The target is a phosphoribosylpyrophosphate synthetase from Mucilaginibacter, or possibly one domain of it. Its binding site combines a partly hydrophobic helix face with neighboring strands and loops that carry several aspartates.

Target sequence: MNISSKHHRKLNSAITRRVIELHSKGYDQDFMMQTNRLLCIQNNEDFAASAVQIRVVDQGYDHVDGCFKYIHTIDTFNGQKGVLIADGIFTNAVIH

The starting design is an 83-residue helical minibinder: MILDDEEVEKLRKIVEKYKGKIGSSAYANVRNAVQERDIEPEAVLNFLKERAEKFGGDEAKFYEEMKKAIEEVEKKQAAEANQ

Folding the sequences together gives this model.
């Protein structure tokens, strides 16, 4: 019985599972944080903080970058749903 | 599906080829799965297939390359299990 590559770190597994779960719930767009605004990568539409709801829903350690990544859901006022994956935690207050 | 060193390198090269060309959630998902050496092929490929159908372009190319590579790993591991 060989299990030499079986061990893996749960934190990175959590990122993969959470992203897949959120995608299945309709959070399939990707957002980037820009100065004071959120940009949807798929359509280049940007949103002020007042136009979105930002929630931190999980975290995971990224061994390549050597830091935690925080998974946020983004719900826009016009019904778009996506994720923001960032090195820090963002709230509507932080973007302003 | 548990990955050995050669299989990790094979998949990692594909993931890095598409950095900046696919959505950050797809990149983060697959990169982390490969780094953990533990991939659930059905879950990952269905996720990428849905993105390929919705977004096309590089998302579709990434899905096709990952599908082929994961299938090759599955064949290799099945052959080794029968030895």
């Amino acid at each position: 019985m060989n299990i030499s590559s079986k061990h893996h770190r749960k934190l990175n597994s959590a990122i993969t599972r959470r992203v897949i779960e959120l995608h299945s719930k309709g959070y399939d767009q990707d957002f980037m944080m820009q100065t004071n605004r959120l940009l949807c990568i798929q359509n280049n539409e940007d949103f002020a903080a007042s136009a979105v709801q930002i929630r931190v829903v999980d975290q995971g350690y990224d061994h390549v970058d050597g830091c935690f990544k925080y998974i946020h859901t983004i719900d826009t006022f016009n019904g778009q749903k996506g994720v923001l994956i960032a090195d820090g935690i963002f709230t509507n207050a932080v973007i302003h | 599906m548990i990955l050995d060193d050669e299989e990790v390198e094979k998949l990692r090269k594909i993931v890095e080829k598409y950095k900046g060309k696919i959505g950050s959630s797809a990149y983060a998902n697959v990169r982390n799965a490969v780094q953990e050496r533990d991939i659930e092929p059905e879950a990952v490929l269905n996720f990428l297939k849905e993105r390929a159908e919705k977004f096309g372009g590089d998302e579709a190319k990434f899905y096709e390359e990952m599908k082929k590579a994961i299938e090759e790993v599955e064949k290799k591991q099945a052959a080794e299990a029968n030895q």

Binder helices 2 and 3 form the interface. Each step makes one or more substitutions in the running best and is compared with it. All structures and effects described here come from a computational model and, though plausible, have not been verified by experiment.

The first step, F47V, replaces a helix 3 phenylalanine that rests against target Val19, Ile20 and His23. The variant is a far poorer predicted binder, and the model cannot place it reliably. Valine is probably too short to reach the target helix.

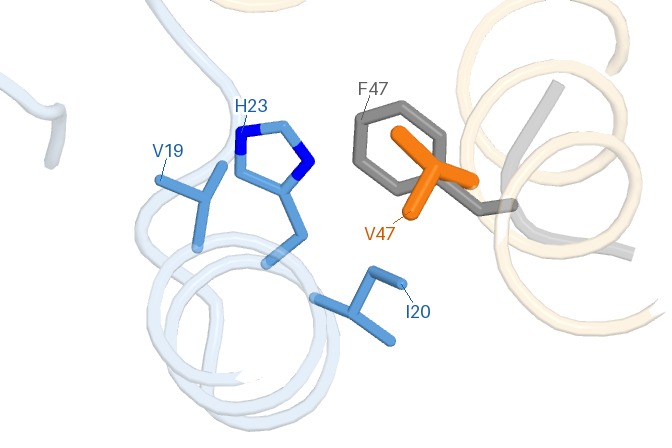
F47V beside target Val19, Ile20 and His23, with the old side chain in gray, the new one in orange and target residues in blue. Dashes in these pictures mark polar contacts in a single prediction; the description keeps to bonds found in a majority of the models.

L3Q alters a binder loop residue that has no lasting contact with the target. It is predicted to be deleterious. The glutamine makes no steady contact either, so the interface does not explain the result.

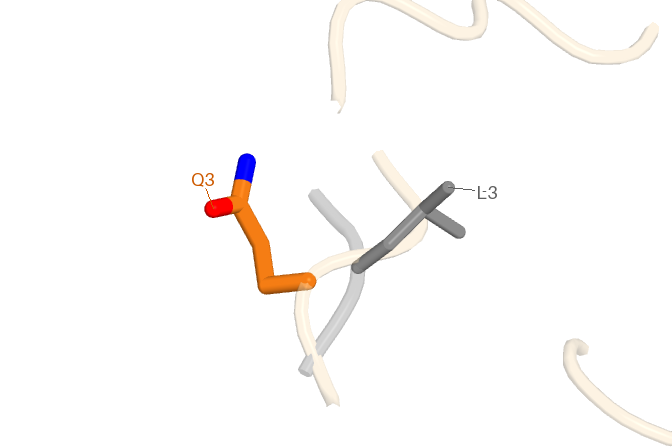
L3Q, with no target residue near enough to show.

In helix 2, N32T replaces an asparagine lying against target Ile15. The substitution is predicted to be neutral and is not retained. Threonine keeps the same contact, suggesting that another small polar side chain serves equally well.

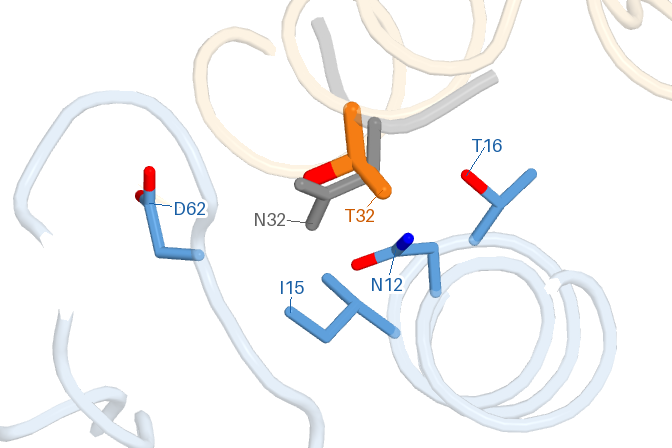
N32T with target Asn12, Ile15, Thr16 and Asp62.

A33G and Q35M are made together. Binder Ala33 hydrogen-bonds through its backbone to target Thr16, while binder Gln35 touches target Val64. The pair is expected to reduce affinity. Methionine still meets the valine, but glycine only grazes the threonine, to which binder Asn29 also loses its backbone hydrogen bond. Glycine may loosen the helix, although this step does not separate the two effects.

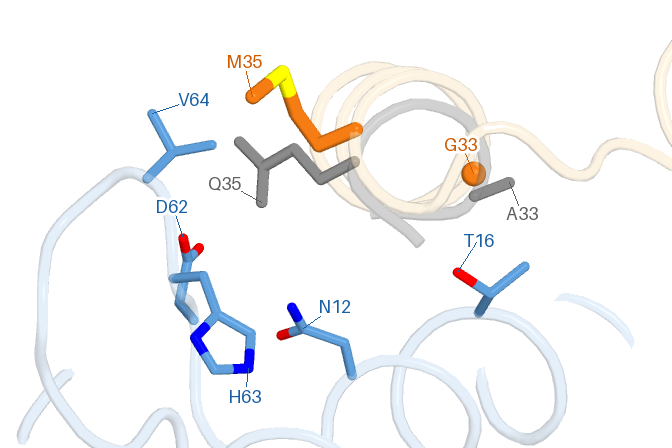
A33G and Q35M near target Thr16, His63 and Val64.

The next step combines N32E, at the contact with target Ile15, and E36D, where the glutamate lies against target Arg9 and Asn12. This variant is predicted to bind worse. The pose shifts, leaving binder Glu32 just brushing target Lys10 and Thr16, and binder Asp36 without a steady partner. Contacts form with target Gln29 and Gln42, but they apparently do not offset the hydrogen bonds lost from binder Ser25 to target Asp30 and from binder Asn29 to target Thr16.

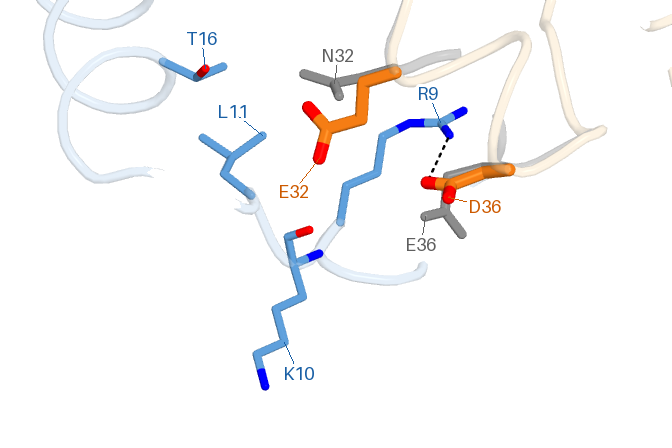
N32E and E36D near target Arg9, Lys10 and Thr16, with the old binder superimposed on the new pose.

K54N exchanges a helix 3 lysine that forms a salt bridge with target Asp28. It is predicted to be strongly deleterious, and no dependable binding pose emerges. The shorter, uncharged asparagine presumably cannot replace the ion pair.

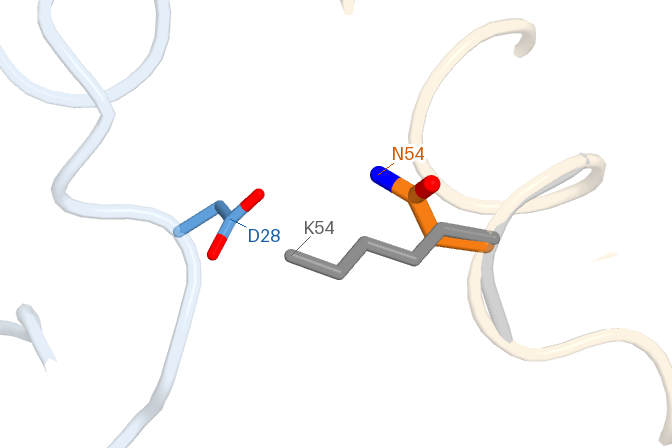
K54N, overlaid on the earlier pose, with target Asp28.

At the adjacent position, F55I replaces a ring that sits against target Asp28 and Gln42. Affinity is expected to fall sharply, and the binder's placement becomes uncertain. The branched isoleucine may be a poor substitute for a broad, flat aromatic surface.

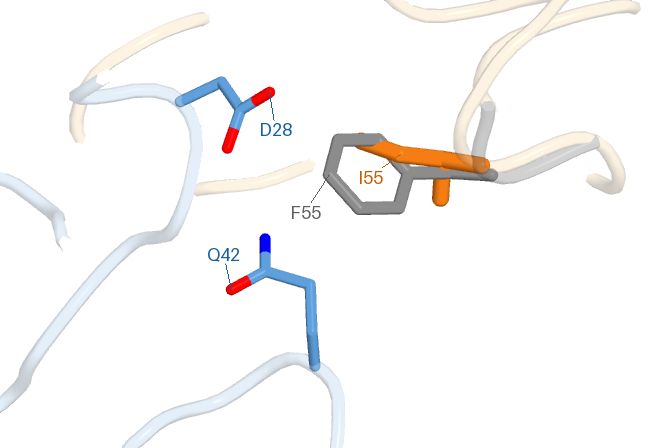
F55I, overlaid on the earlier pose, with target Asp28 and Gln42.

Q35M is now made alone, changing the glutamine that touches target Val64. The result is a much poorer predicted binder, with no reliable pose to show why. Methionine is thus unfavorable in this background even without A33G.

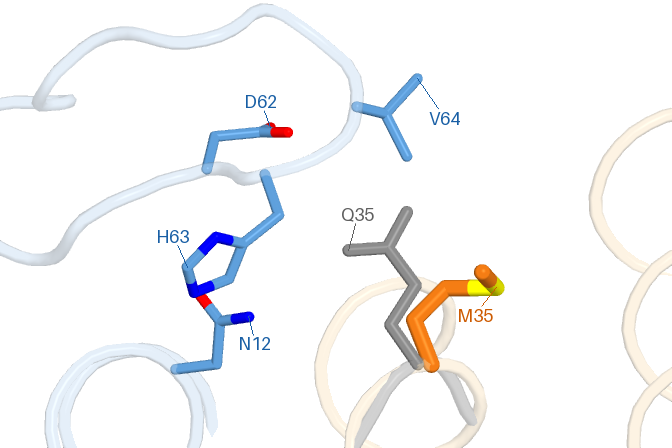
Q35M, overlaid on the earlier pose, with target Asp62, His63 and Val64.

G23K adds a side chain to a binder loop glycine that only skims target Asp30. The variant is predicted to bind far worse and has no well-defined placement. Although lysine would complement the aspartate's charge, the loop may need glycine's small size or unusual backbone angles.

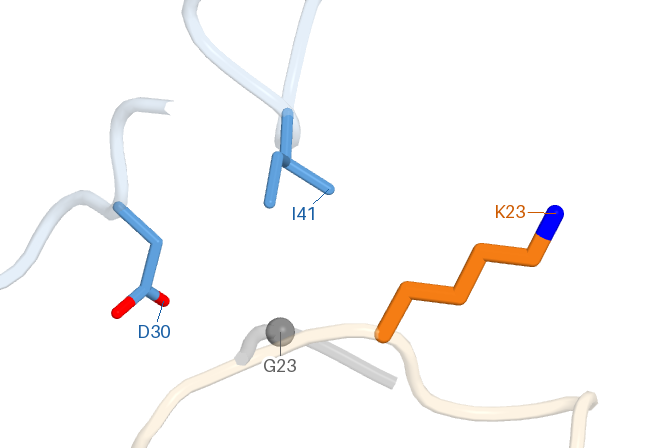
G23K with target Asp30 and Ile41.

S25T is paired with N32Q. Binder Ser25 hydrogen-bonds to target Asp30 through both backbone and side chain, and binder Asn32 touches target Ile15. Together the substitutions are expected to reduce affinity greatly, and the model gives no trustworthy complex. Threonine's extra methyl group could crowd the aspartate, but the glutamine may also contribute.

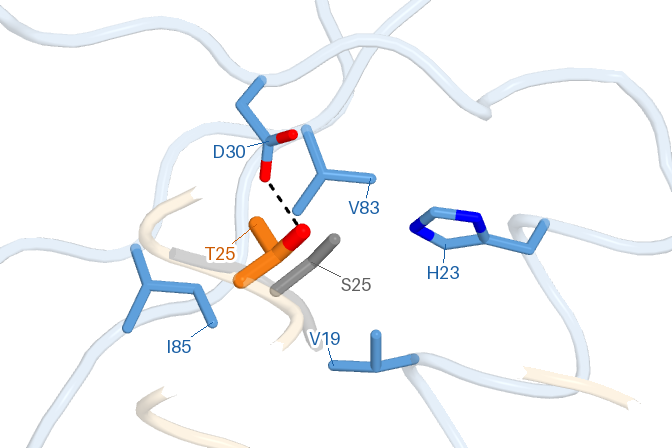
S25T with target Val19, His23, Asp30 and Val83.

E64L changes a glutamate in binder helix 4 that has no steady target partner. The variant is a poorer predicted binder. Leucine gains no contact, and binder Glu50 loses its hydrogen bond to target His23, so the effect is probably indirect.

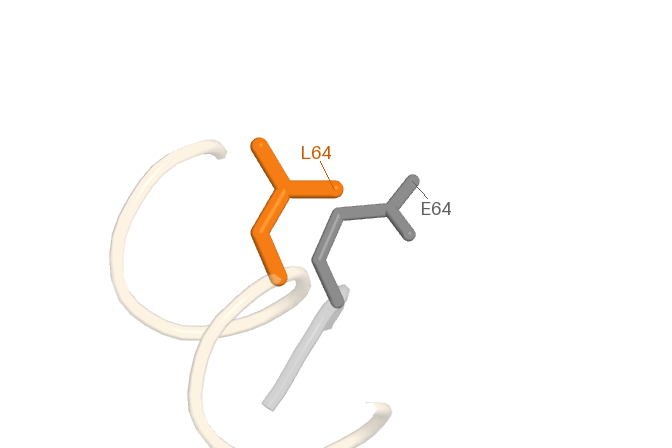
E64L, with no target residue close enough to draw.

With the starting design still the running best, F47M replaces the ring that meets target Val19, Ile20 and His23. It is predicted to be beneficial and is carried forward. Methionine retains the contacts with target Ile20 and His23, and that histidine now hydrogen-bonds to binder Ser25 instead of Glu50. Binder Asn29 trades its own backbone hydrogen bond for bonds to the backbone of target Ile15 and Thr16. A long, flexible side chain plausibly preserves the reach that valine lacks while letting helix 2 settle differently.

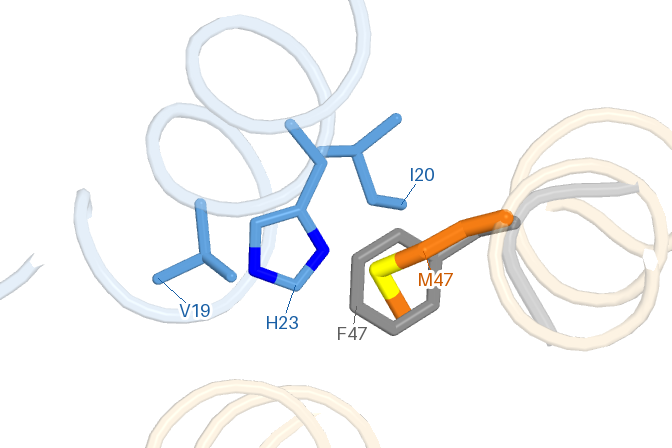
F47M with target Val19, Ile20 and His23.

R31Y replaces a helix 2 arginine that, in the running best, touches target Val64 and forms a salt bridge with target Asp65. The variant is predicted to bind better and becomes the running best. Tyrosine lies against target His63 and Val64, and binder Tyr27 and Asn32 gain contacts with the same loop. Binder Ser25 also reaches target Val19, while some other packing, including that on target Ile15 and Thr16, is lost. The loop seems to suit an aromatic ring better than an ion pair.

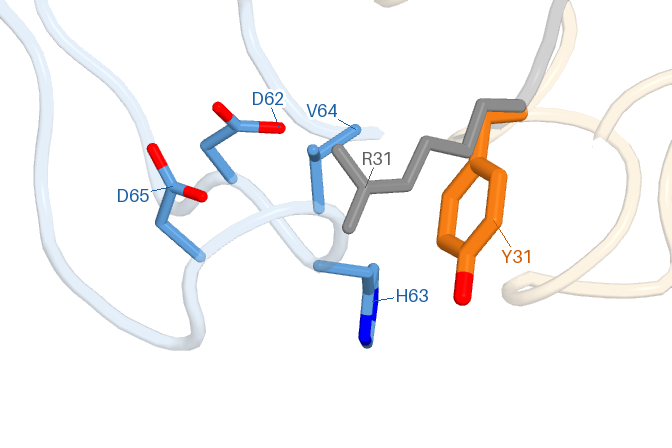
R31Y with target Asp62, His63, Val64 and Asp65.

A26R and E40H change, respectively, a helix 2 alanine in light contact with target His23 and Asp30 and a loop glutamate with no steady partner. The combination is predicted to be highly deleterious, leaving the pose unresolved. Arginine may be too bulky so near the target, though its effect is not isolated.

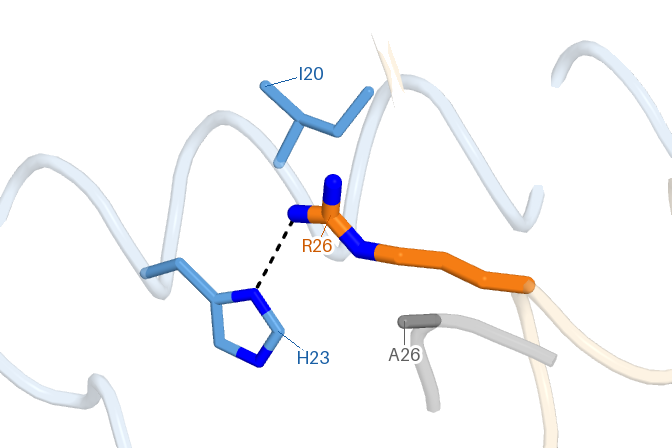
A26R with target Ile20 and His23.

N29A is then combined with Q35M. Binder Asn29 hydrogen-bonds to the backbone of target Ile15 and Thr16 and touches target Val19 and Ile20, while binder Gln35 now rests on target His63. The pair is expected to enhance affinity, and both substitutions are kept. Alanine still touches target Val19, and methionine maintains the histidine contact. The backbones of binder Ala29 and Ala33 hydrogen-bond to target Thr16, binder Glu36 moves its hydrogen bond from that threonine to target His63, and binder Asp38 loses a salt bridge to target Lys10. The smaller alanine may let the helices approach more closely. Q35M was unfavorable alone, but in a different background, so neither substitution can take sole credit.

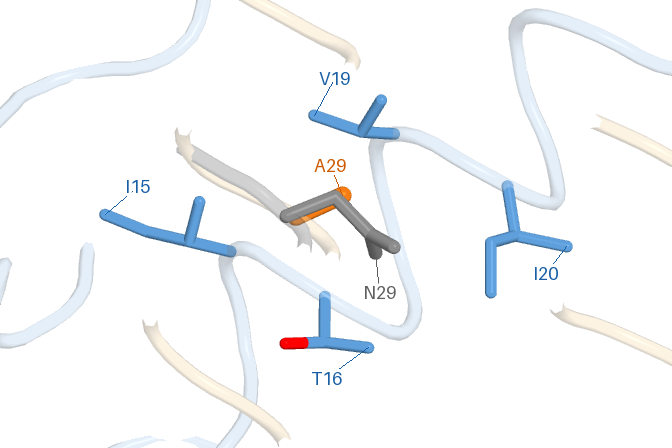
N29A with target Ile15, Thr16, Val19 and Ile20.

N32F replaces an asparagine that by now nestles against target Asp62 and His63, hydrogen-bonding to the aspartate and to the histidine's backbone. This variant is predicted to bind worse. Phenylalanine contacts target Asn12, Ile15 and Asp62, and binder Tyr31 gains a hydrogen bond to that aspartate, but binder Ser25 and Tyr27 lose their packing on target valines. The ring cannot reproduce the amide's hydrogen bonds, and its bulk probably displaces helix 2.

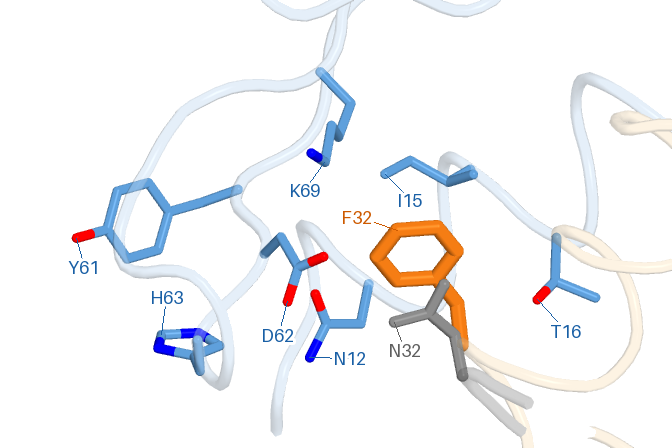
N32F with target Asn12, Ile15, Asp62 and His63.

V44I enlarges a helix 3 valine that scarcely reaches target Ile20. Predicted binding is essentially unchanged, and the running best stands. The added carbon gives fuller contact with that residue, apparently too little to matter.

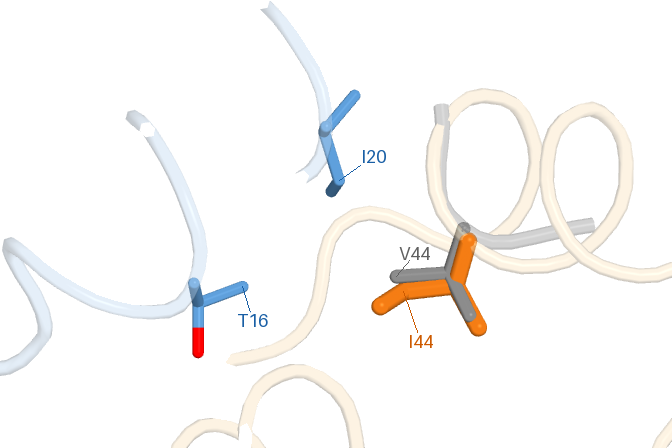
V44I with target Thr16 and Ile20.

The best design overall carries N29A, R31Y, Q35M and F47M. It is a far better predicted binder than the starting design, and its interface is modelled with confidence.

Final sequence: MILDDEEVEKLRKIVEKYKGKIGSSAYAAVYNAVMERDIEPEAVLNMLKERAEKFGGDEAKFYEEMKKAIEEVEKKQAAEANQ

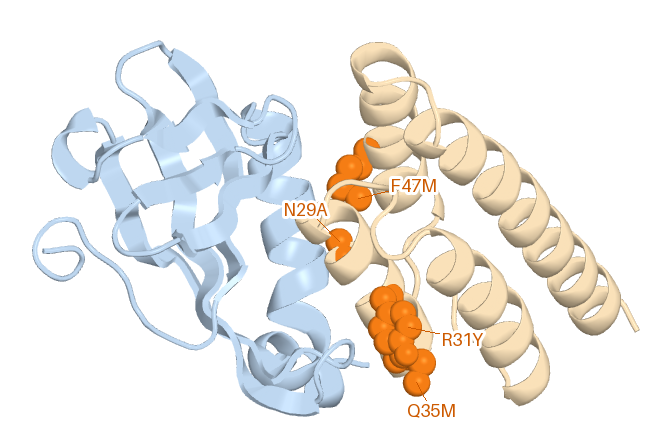
The final complex, with the target in pale blue, the binder in pale orange and the side chains that differ from the start as orange spheres.

The predictions favor a binder that meets the target's aspartates with specific polar partners: Ser25 and Arg51 for target Asp30, Lys54 for target Asp28, and a small polar residue such as Asn32 for target Asp62. Against the target helix, they favor a long, flexible hydrophobic side chain at binder position 47 and alanines at 29 and 33. Aromatic rings suit the loops, with binder Tyr31 on target His63 and Val64, and binder Phe55 on target Asp28 and Gln42. Binder Tyr27 and Glu36 extend the interface, while Met35 is supported only alongside Ala29 in the later background.

The predictions argue against valine at binder position 47, isoleucine at 55, asparagine in place of Lys54, lysine in place of Gly23 and a bulky ring at 32. Paired substitutions suggest similar caution about enlarging binder Ser25 or Ala26, or shortening Ala33 or Glu36. Even positions without steady target contacts, such as binder Leu3 and Glu64, can lower predicted affinity when changed.